# Nanobody changes at the surface of egg-white cystatin

The target is egg-white cystatin, a small inhibitor of cysteine proteases.

Target sequence: ACGLPAPYLQKPNSTAPPGFPRVLDPHDPRVRTAARFGVYRYNNSSNDLFLFRESRITRALVQVVRGLKYMIHVEISRTVCDKRGHSNLDSCDFQKKKKLQQMLRCYFEVWTIPWLHQVHVPVSRC

Starting nanobody: QVQLVESGGGLAKPGGSLRLSCVATGTIGIILLMGWYRQAPGKDRELVAEILIDGGTYYADSVKGRFTISRDDAKNAVYLQMSDLKSEDTAVYYCNIALYDEDSPDYGPDHYWGQGTRVTVSS

In silico complex, binder last:
Amino acid sequence: ACGLPAPYLQKPNSTAPPGFPRVLDPHDPRVRTAARFGVYRYNNSSNDLFLFRESRITRALVQVVRGLKYMIHVEISRTVCDKRGHSNLDSCDFQKKKKLQQMLRCYFEVWTIPWLHQVHVPVSRC
Amino acid sequence: QVQLVESGGGLAKPGGSLRLSCVATGTIGIILLMGWYRQAPGKDRELVAEILIDGGTYYADSVKGRFTISRDDAKNAVYLQMSDLKSEDTAVYYCNIALYDEDSPDYGPDHYWGQGTRVTVSS
Repeated sequence: ACGLPAPYLQKPNSTAPPGFPRVLDPHDPRVRTAARFGVYRYNNSSNDLFLFRESRITRALVQVVRGLKYMIHVEISRTVCDKRGHSNLDSCDFQKKKKLQQMLRCYFEVWTIPWLHQVHVPVSRC
Repeated sequence: QVQLVESGGGLAKPGGSLRLSCVATGTIGIILLMGWYRQAPGKDRELVAEILIDGGTYYADSVKGRFTISRDDAKNAVYLQMSDLKSEDTAVYYCNIALYDEDSPDYGPDHYWGQGTRVTVSS
């Protein structure tokens, strides 16, 4: 998936069928929690020297599937924390020096299965 | 094999309150979503509120701040507390649930509907 979605992913009309994706407030704690799983997947596969962390969530939707699927547009930014360290991302400040700063515009799909205590990130595009 | 029984509708005055209930019976597994829709005469059915398995809620703009949805998974029930009722809230209200179906990997969740309960708001 890329770019702007088809019309059915825009703000749905109140007549949309049940289970249609719903727009979430980007500041909703559940959205940030889901985005963080995308960040973990990004960091796990990255060759960067530093860890990235979510810096700004711009759009989020949730859909009932075989669990809950979050569809999140988020900016992630390089932090001061070394990737090979075991730092808690919540304590990692963003880079302040301009030459070390980097921001990526990412799209994550995060699939949660609450009754099995499972979280998957089937789509990660940055 | 799944049945939804709605209750709590009736007549209210503007500014009044009603509480709708919907109970699911039969072979109930994991309920992913519970929600309320409404349909006024001559209009399309519209989403009023829904609550997801993780407790997240969504409300139509027309009811935000006046209606509160909640669920009780022990009773397989969903509730809609309606406050500050207005004549435009007059409609038949329908309960909807989405069930996880582990036996159908190619399908999304199964959706079930109640029979409806009428709410009338008039002076």

The site spans target loop residues from Asn13 to Leu24, the strands and connecting loop from Val62 to Tyr70, and helical residues including Arg30 and Trp115. Both chains are numbered sequentially, without an antibody numbering scheme. All structures and outcomes are computed predictions, and binding has not been measured. Each round changes the binder that is best so far, called the reference.

## Round 1: Gly56Arg, Tyr100Pro and Glu102Thr

In the starting binder, Tyr100 rests against target Arg66 and Trp115, while Gly56 and Glu102 graze target Arg30 and Arg66, respectively. Predicted affinity for the variant falls sharply. No reliable pose emerges, so contacts cannot explain the loss, although charge repulsion near target Arg30 and removal of the aromatic ring are plausible causes.

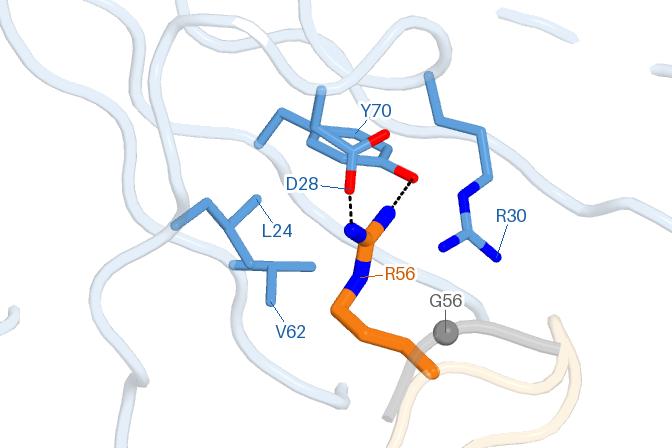
Gly56Arg near target Asp28, Arg30 and Tyr70, with the old side chain gray, the new one orange and target residues blue. Only one of the repeated predictions is pictured each time, with dashes for its possible hydrogen bonds; the description keeps to bonds found in a majority of the models.

## Round 2: Asp54Tyr, Pro109Gly and His111Tyr

Binder Asp54 forms a salt bridge with target Arg30, touches Leu68 and hydrogen-bonds to Tyr70. Pro109 lies against target Val64 and Val65, and His111 against target Pro18. For this binder, the changes are predicted to hinder binding severely. The variant cannot be placed with confidence, leaving the cause unresolved, and the starting design remains the reference.

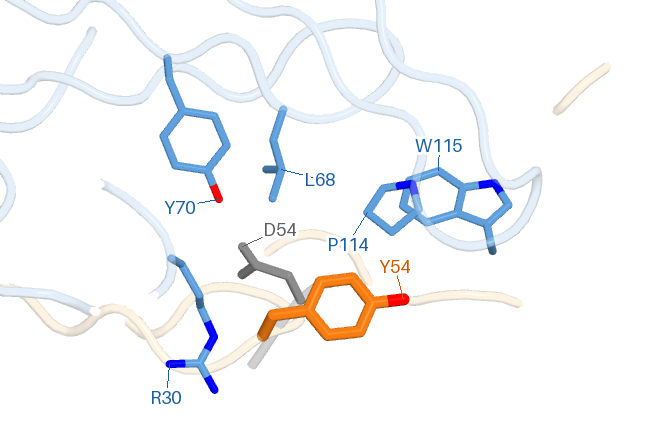
Asp54Tyr with target Arg30, Leu68 and Tyr70.

## Round 3: Tyr58Phe, Glu102Pro and His111Trp

Binder Tyr58 contacts target Arg22, Glu102 brushes target Arg66, and His111 meets target Pro18. Relative to the reference, the changes raise predicted affinity, and all three carry forward.

Phe58 reaches target Leu24 and Val62 as well as Arg22, the Pro102 backbone hydrogen-bonds to target Arg66, and Trp111 covers target Pro18 and Gly19. Losing the hydroxyl may let the ring at 58 settle among nonpolar side chains, but no single change can be credited.

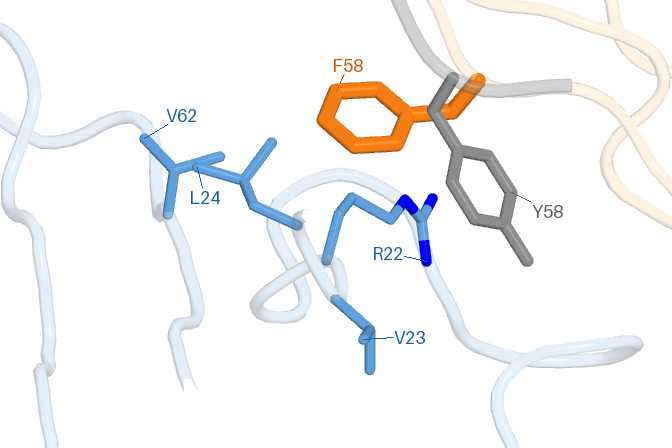
Tyr58Phe with target Arg22, Leu24 and Val62.

## Round 4: Ile30Pro and Glu50Asp

Binder Ile30 leans on target Trp115, and Glu50 lies along target Arg22, forming a salt bridge. The computed effect on binding is roughly neutral, and the reference stands. Pro30 still meets the tryptophan, while the shorter Asp50 keeps the salt bridge without the packing, suggesting that charge matters more than length there.

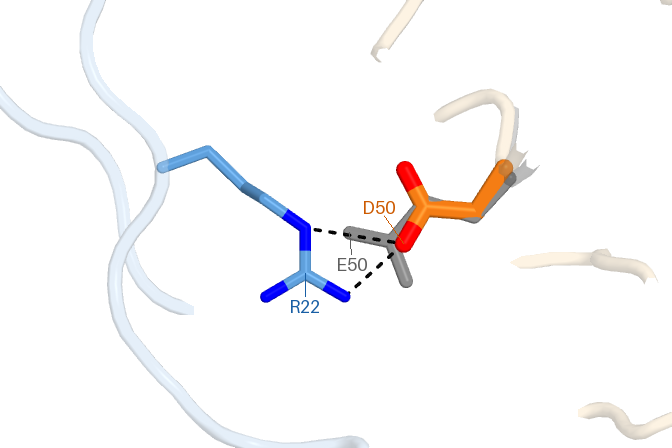
Glu50Asp with target Arg22.

## Round 5: Gly56Ala and Tyr107Asp

Binder Gly56 scarcely reaches target Arg30, while Tyr107 rests on target Arg66 and shares a backbone hydrogen bond with it. With both changes, the nanobody becomes a tighter binder in the model and is the new reference.

The Ala56 methyl group sits against target Arg30, and Asp107 keeps the backbone bond while adding a salt bridge to target Arg66. The binder's Asp54 backbone also gains a hydrogen bond to target Arg30. Closer packing, charge pairing or both may account for the gain.

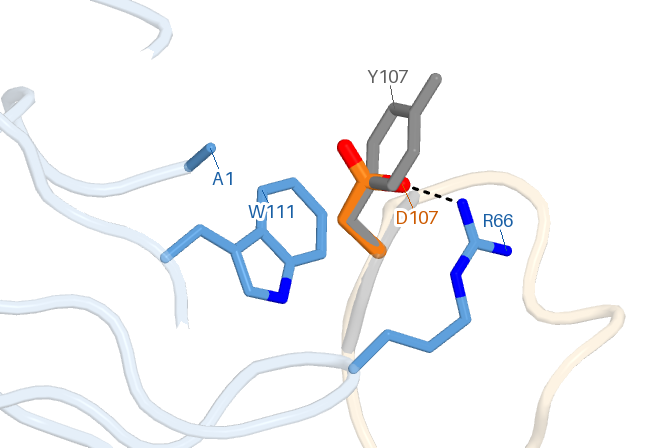
Tyr107Asp with target Ala1, Arg66 and Trp111.

## Round 6: Asp54Lys and Asp103Asn

Binder Asp54 contacts target Arg30 and Leu68 and hydrogen-bonds to Tyr70, whereas Asp103 only skims target Arg66. Modeling suggests that the binder loses much of its affinity, and the pair is dropped.

Lys54 touches target Leu68 and Pro114 but lacks the Tyr70 bond, and Asn103 has no lasting contact. The missing bond and a positive charge beside target Arg30 are likely liabilities.

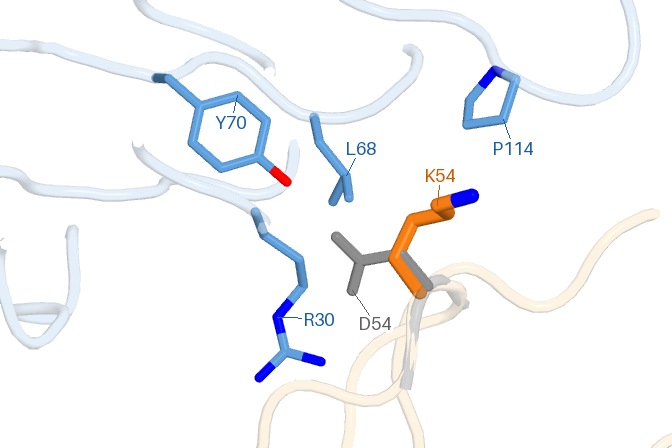
Asp54Lys with target Arg30, Leu68, Tyr70 and Pro114.

## Round 7: Asp54Ile and Tyr100His

Binder Asp54 links target Arg30, Leu68 and Tyr70, and Tyr100 lies against target Arg66 and Trp115. Predicted affinity goes down steeply, so the reference holds.

Both new side chains preserve the packing, but Ile54 cannot hydrogen-bond to target Tyr70, and binder Ser104 and Asp107 lose their bonds to target Arg66. Packing alone apparently cannot replace these polar interactions.

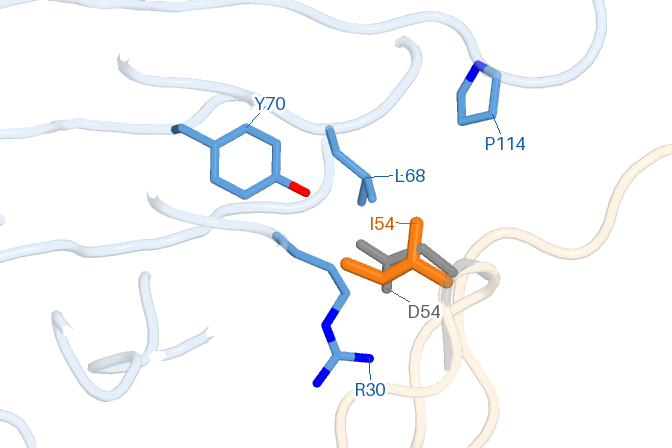
Asp54Ile with target Arg30, Leu68 and Tyr70.

## Round 8: Ile30Val and Leu33Ala

In CDR1, the first binding loop, Ile30 touches target Trp115 and Leu33 touches target Val64. The changes are predicted to help binding, and both enter the reference.

Val30 keeps its contact, while Ala33 largely withdraws from target Val64. Binder Trp111 now reaches that valine, and Asn96 meets target Pro18. The smaller side chains may allow neighboring residues to seat more closely.

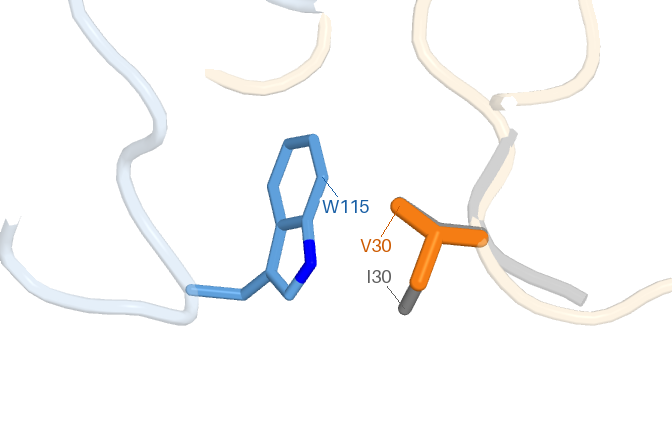
Ile30Val with target Trp115.

## Round 9: Glu50Ser, Phe58Tyr and Asp101Tyr

Binder Glu50 pairs with target Arg22, Phe58 covers target Arg22, Leu24 and Val62, and Asp101 grazes target Arg66. Against the reference, the changes lower predicted affinity and are not kept.

Ser50 offers a hydrogen bond in place of the salt bridge, Tyr58 shifts to target Asn13, and Tyr101 finds no steady partner. New contacts from binder Glu46 and Leu47 to target Ser14 seem insufficient to offset the lost charge pair and nonpolar packing.

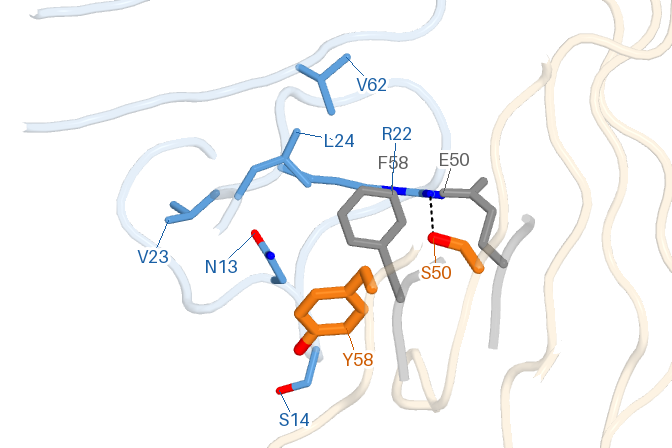
Phe58Tyr and Glu50Ser with target Asn13, Arg22, Leu24 and Val62.

## Round 10: Leu52Asn and Asp107Ser

Binder Leu52 sits on target Val62, and Asp107 holds target Arg66 through its backbone and charge. The predicted effect on binding is detrimental, leaving the reference unchanged. Asn52 moves to target Leu68, and Ser107 loses both bonds to the arginine. Either loss could contribute, since this round does not separate them.

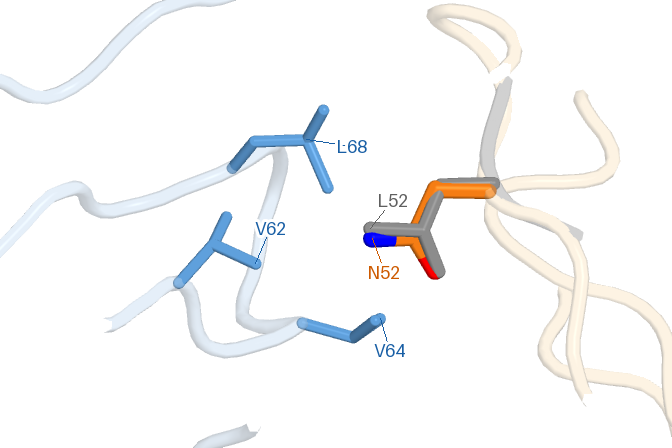
Leu52Asn with target Val62, Val64 and Leu68.

## Round 11: Leu52Arg and Pro109Glu

Binder Leu52 contacts target Val62, and Pro109 contacts target Val64 and Val65. Once changed, the nanobody is expected to be a far weaker binder, and it is set aside.

Arg52 and Glu109 keep those contacts and add hydrogen bonds to the target backbone. However, Arg52 comes close to target Arg22, and both put charges against valines. Repulsion and the cost of shedding water probably outweigh the added bonds.

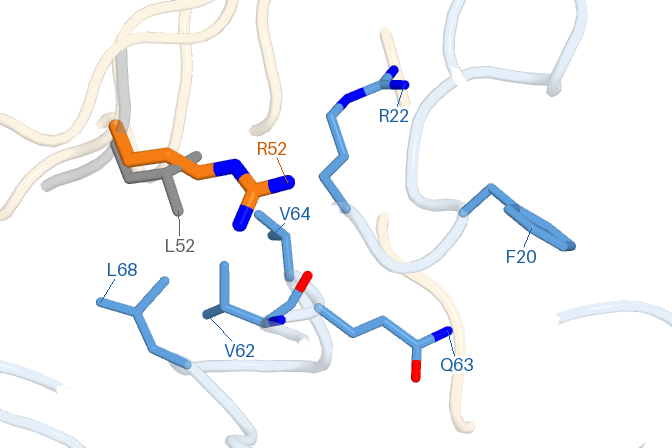
Leu52Arg with target Arg22, Val62 and Val64.

## Round 12: Leu52Phe and Pro102Ile

Binder Leu52 rests on target Val62, and the Pro102 backbone bonds to target Arg66. Modeling suggests that the binder roughly retains its affinity, and the reference stays.

Phe52 spreads across target Arg22, Val62, Val64 and Leu68, but Ile102 disengages and binder Ile53 leaves target Trp115. A larger nonpolar residue seems tolerated at 52, with gains and losses possibly canceling.

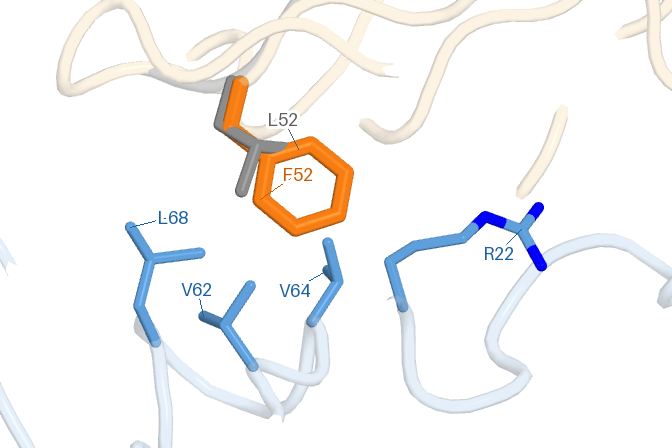
Leu52Phe with target Arg22, Val62, Val64 and Leu68.

## Round 13: Gly55Leu and Asp107Gly

Binder Gly55 lies at the edge of target Arg30, while Asp107 makes its salt bridge and backbone bond with target Arg66. Predicted affinity stays about the same, and neither change is adopted. Leu55 remains peripheral and Gly107 keeps only the backbone bond, which suggests that the salt bridge is dispensable.

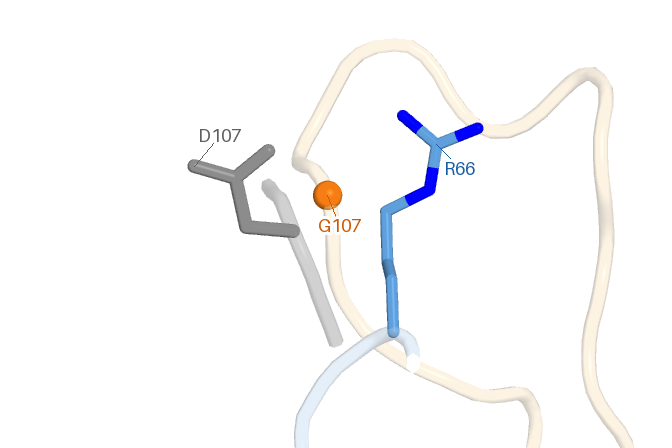
Asp107Gly with target Arg66.

## Round 14: Tyr100Phe and Asp107Asn

Binder Tyr100 touches target Arg66 and Trp115, and Asp107 bonds to the same arginine. The pair is essentially binding-neutral in the model and is not carried forward.

Phe100 keeps both contacts, so the hydroxyl appears unnecessary. Asn107 loses both bonds with little apparent cost, pointing toward Leu52Asn as the likelier liability in round 10.

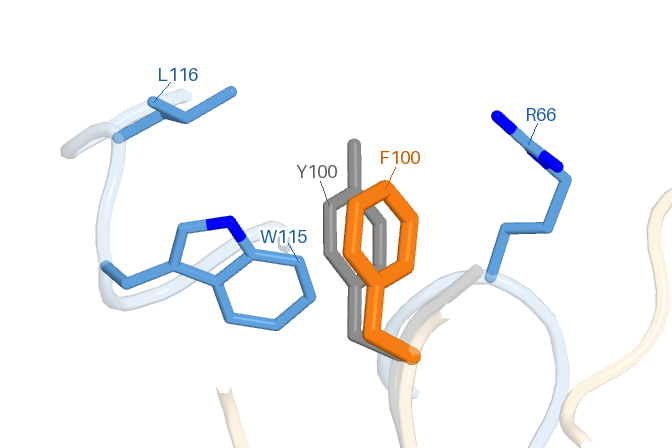
Tyr100Phe with target Arg66, Trp115 and Leu116.

## Round 15: Leu52Asn and Gly108Asn

Binder Leu52 meets target Val62, while Gly108 lightly brushes target Val65 and Arg66. With the reference as baseline, the changes lower computed affinity and are discarded.

Asn52 again trades target Val62 for Leu68, and Asn108 makes no stable contact. A second decline with a different accompanying change strengthens the inference that position 52 needs a nonpolar side chain.

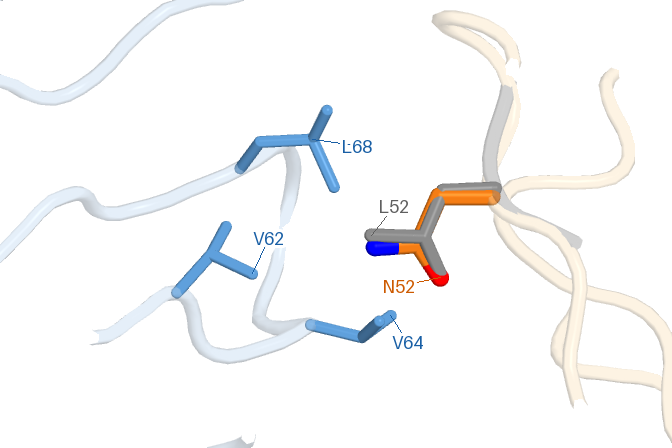
Leu52Asn beside target Val62, Val64 and Leu68.

## Round 16: Leu32Ile, Phe58Glu and Ser104Pro

Binder Leu32 contacts target Val64, Gly67 and Trp115. Phe58 covers target Arg22, Leu24 and Val62, and Ser104 touches target Arg66. The modeled effect on binding is strongly detrimental, and the reference is retained.

Ile32 broadens its contacts, but Glu58 merely grazes target Val23 and Pro104 nearly loses the arginine. Uncovering the patch beneath the phenyl ring is a likely cause, though it is not isolated.

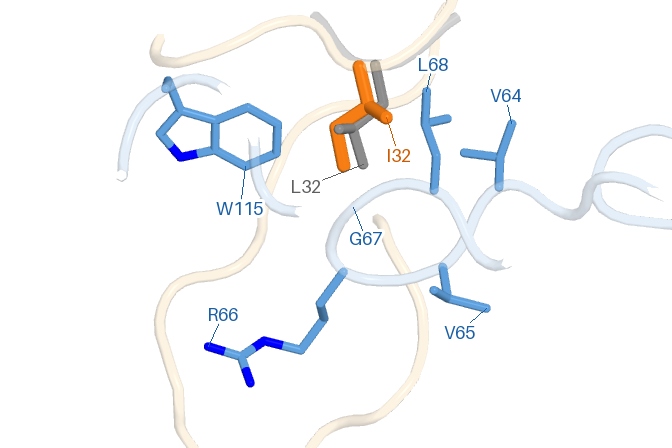
Leu32Ile with target Val64, Arg66, Gly67, Leu68 and Trp115.

## Round 17: Val30Thr and Leu52Lys

Binder Val30 lies against target Trp115, and Leu52 against target Val62. With these changes, the nanobody is predicted to become a much weaker binder, and neither is kept. There is no dependable pose to interpret, but the result fits the earlier losses with polar or charged residues at 52.

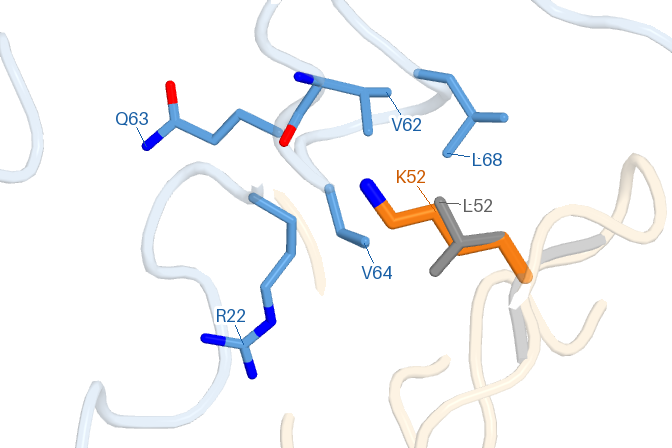
Leu52Lys overlaid on the reference pose, with target Arg22, Val62, Val64 and Leu68.

## The resulting design

The best design is the round 8 reference, which carries Ile30Val, Leu33Ala, Gly56Ala, Tyr58Phe, Glu102Pro, Tyr107Asp and His111Trp. Its interface is modeled with confidence, and its predicted binding is far better than that of the starting nanobody.

Final sequence: QVQLVESGGGLAKPGGSLRLSCVATGTIGVILAMGWYRQAPGKDRELVAEILIDGATFYADSVKGRFTISRDDAKNAVYLQMSDLKSEDTAVYYCNIALYDPDSPDDGPDWYWGQGTRVTVSS

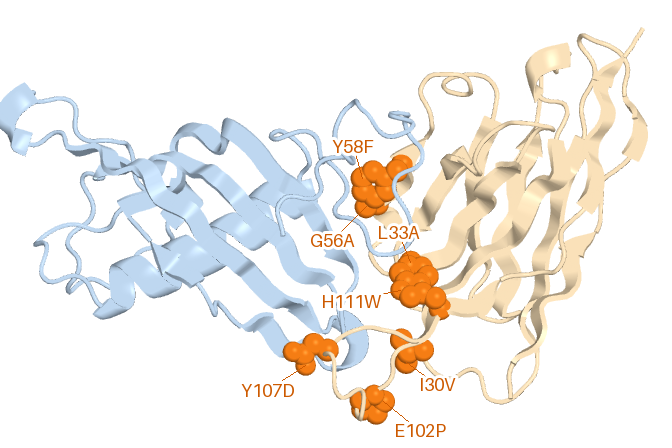
The final complex, with the target pale blue, the binder pale orange and side chains that differ from the start as orange spheres.

## What this target wants from a binder

The predictions favor nonpolar coverage of the target's strands, with acidic residues near its arginines. Because changes always come in groups, individual preferences remain inferences.

In the binder's CDR2, the favored residues are leucine or phenylalanine at 52 over target Val62, and phenylalanine at 58 over target Arg22, Leu24 and Val62. Aspartate suits 54, beside target Arg30 and Tyr70, while either acid at 50 pairs with target Arg22. Alanine fits at 56.

In CDR1, nonpolar residues at 30 and 32 meet target Trp115, and a small residue suffices at 33. In CDR3, the models favor tyrosine or phenylalanine at 100, proline at 109 against target Val64 and Val65, and tryptophan at 111 over target Pro18. Binder position 107 tolerates losing its charge.

The predictions argue against polar or charged residues at binder positions 52 and 58, against replacing Asp54, and against positive charges near target Arg22 or Arg30. Additional contacts do not by themselves improve predicted binding.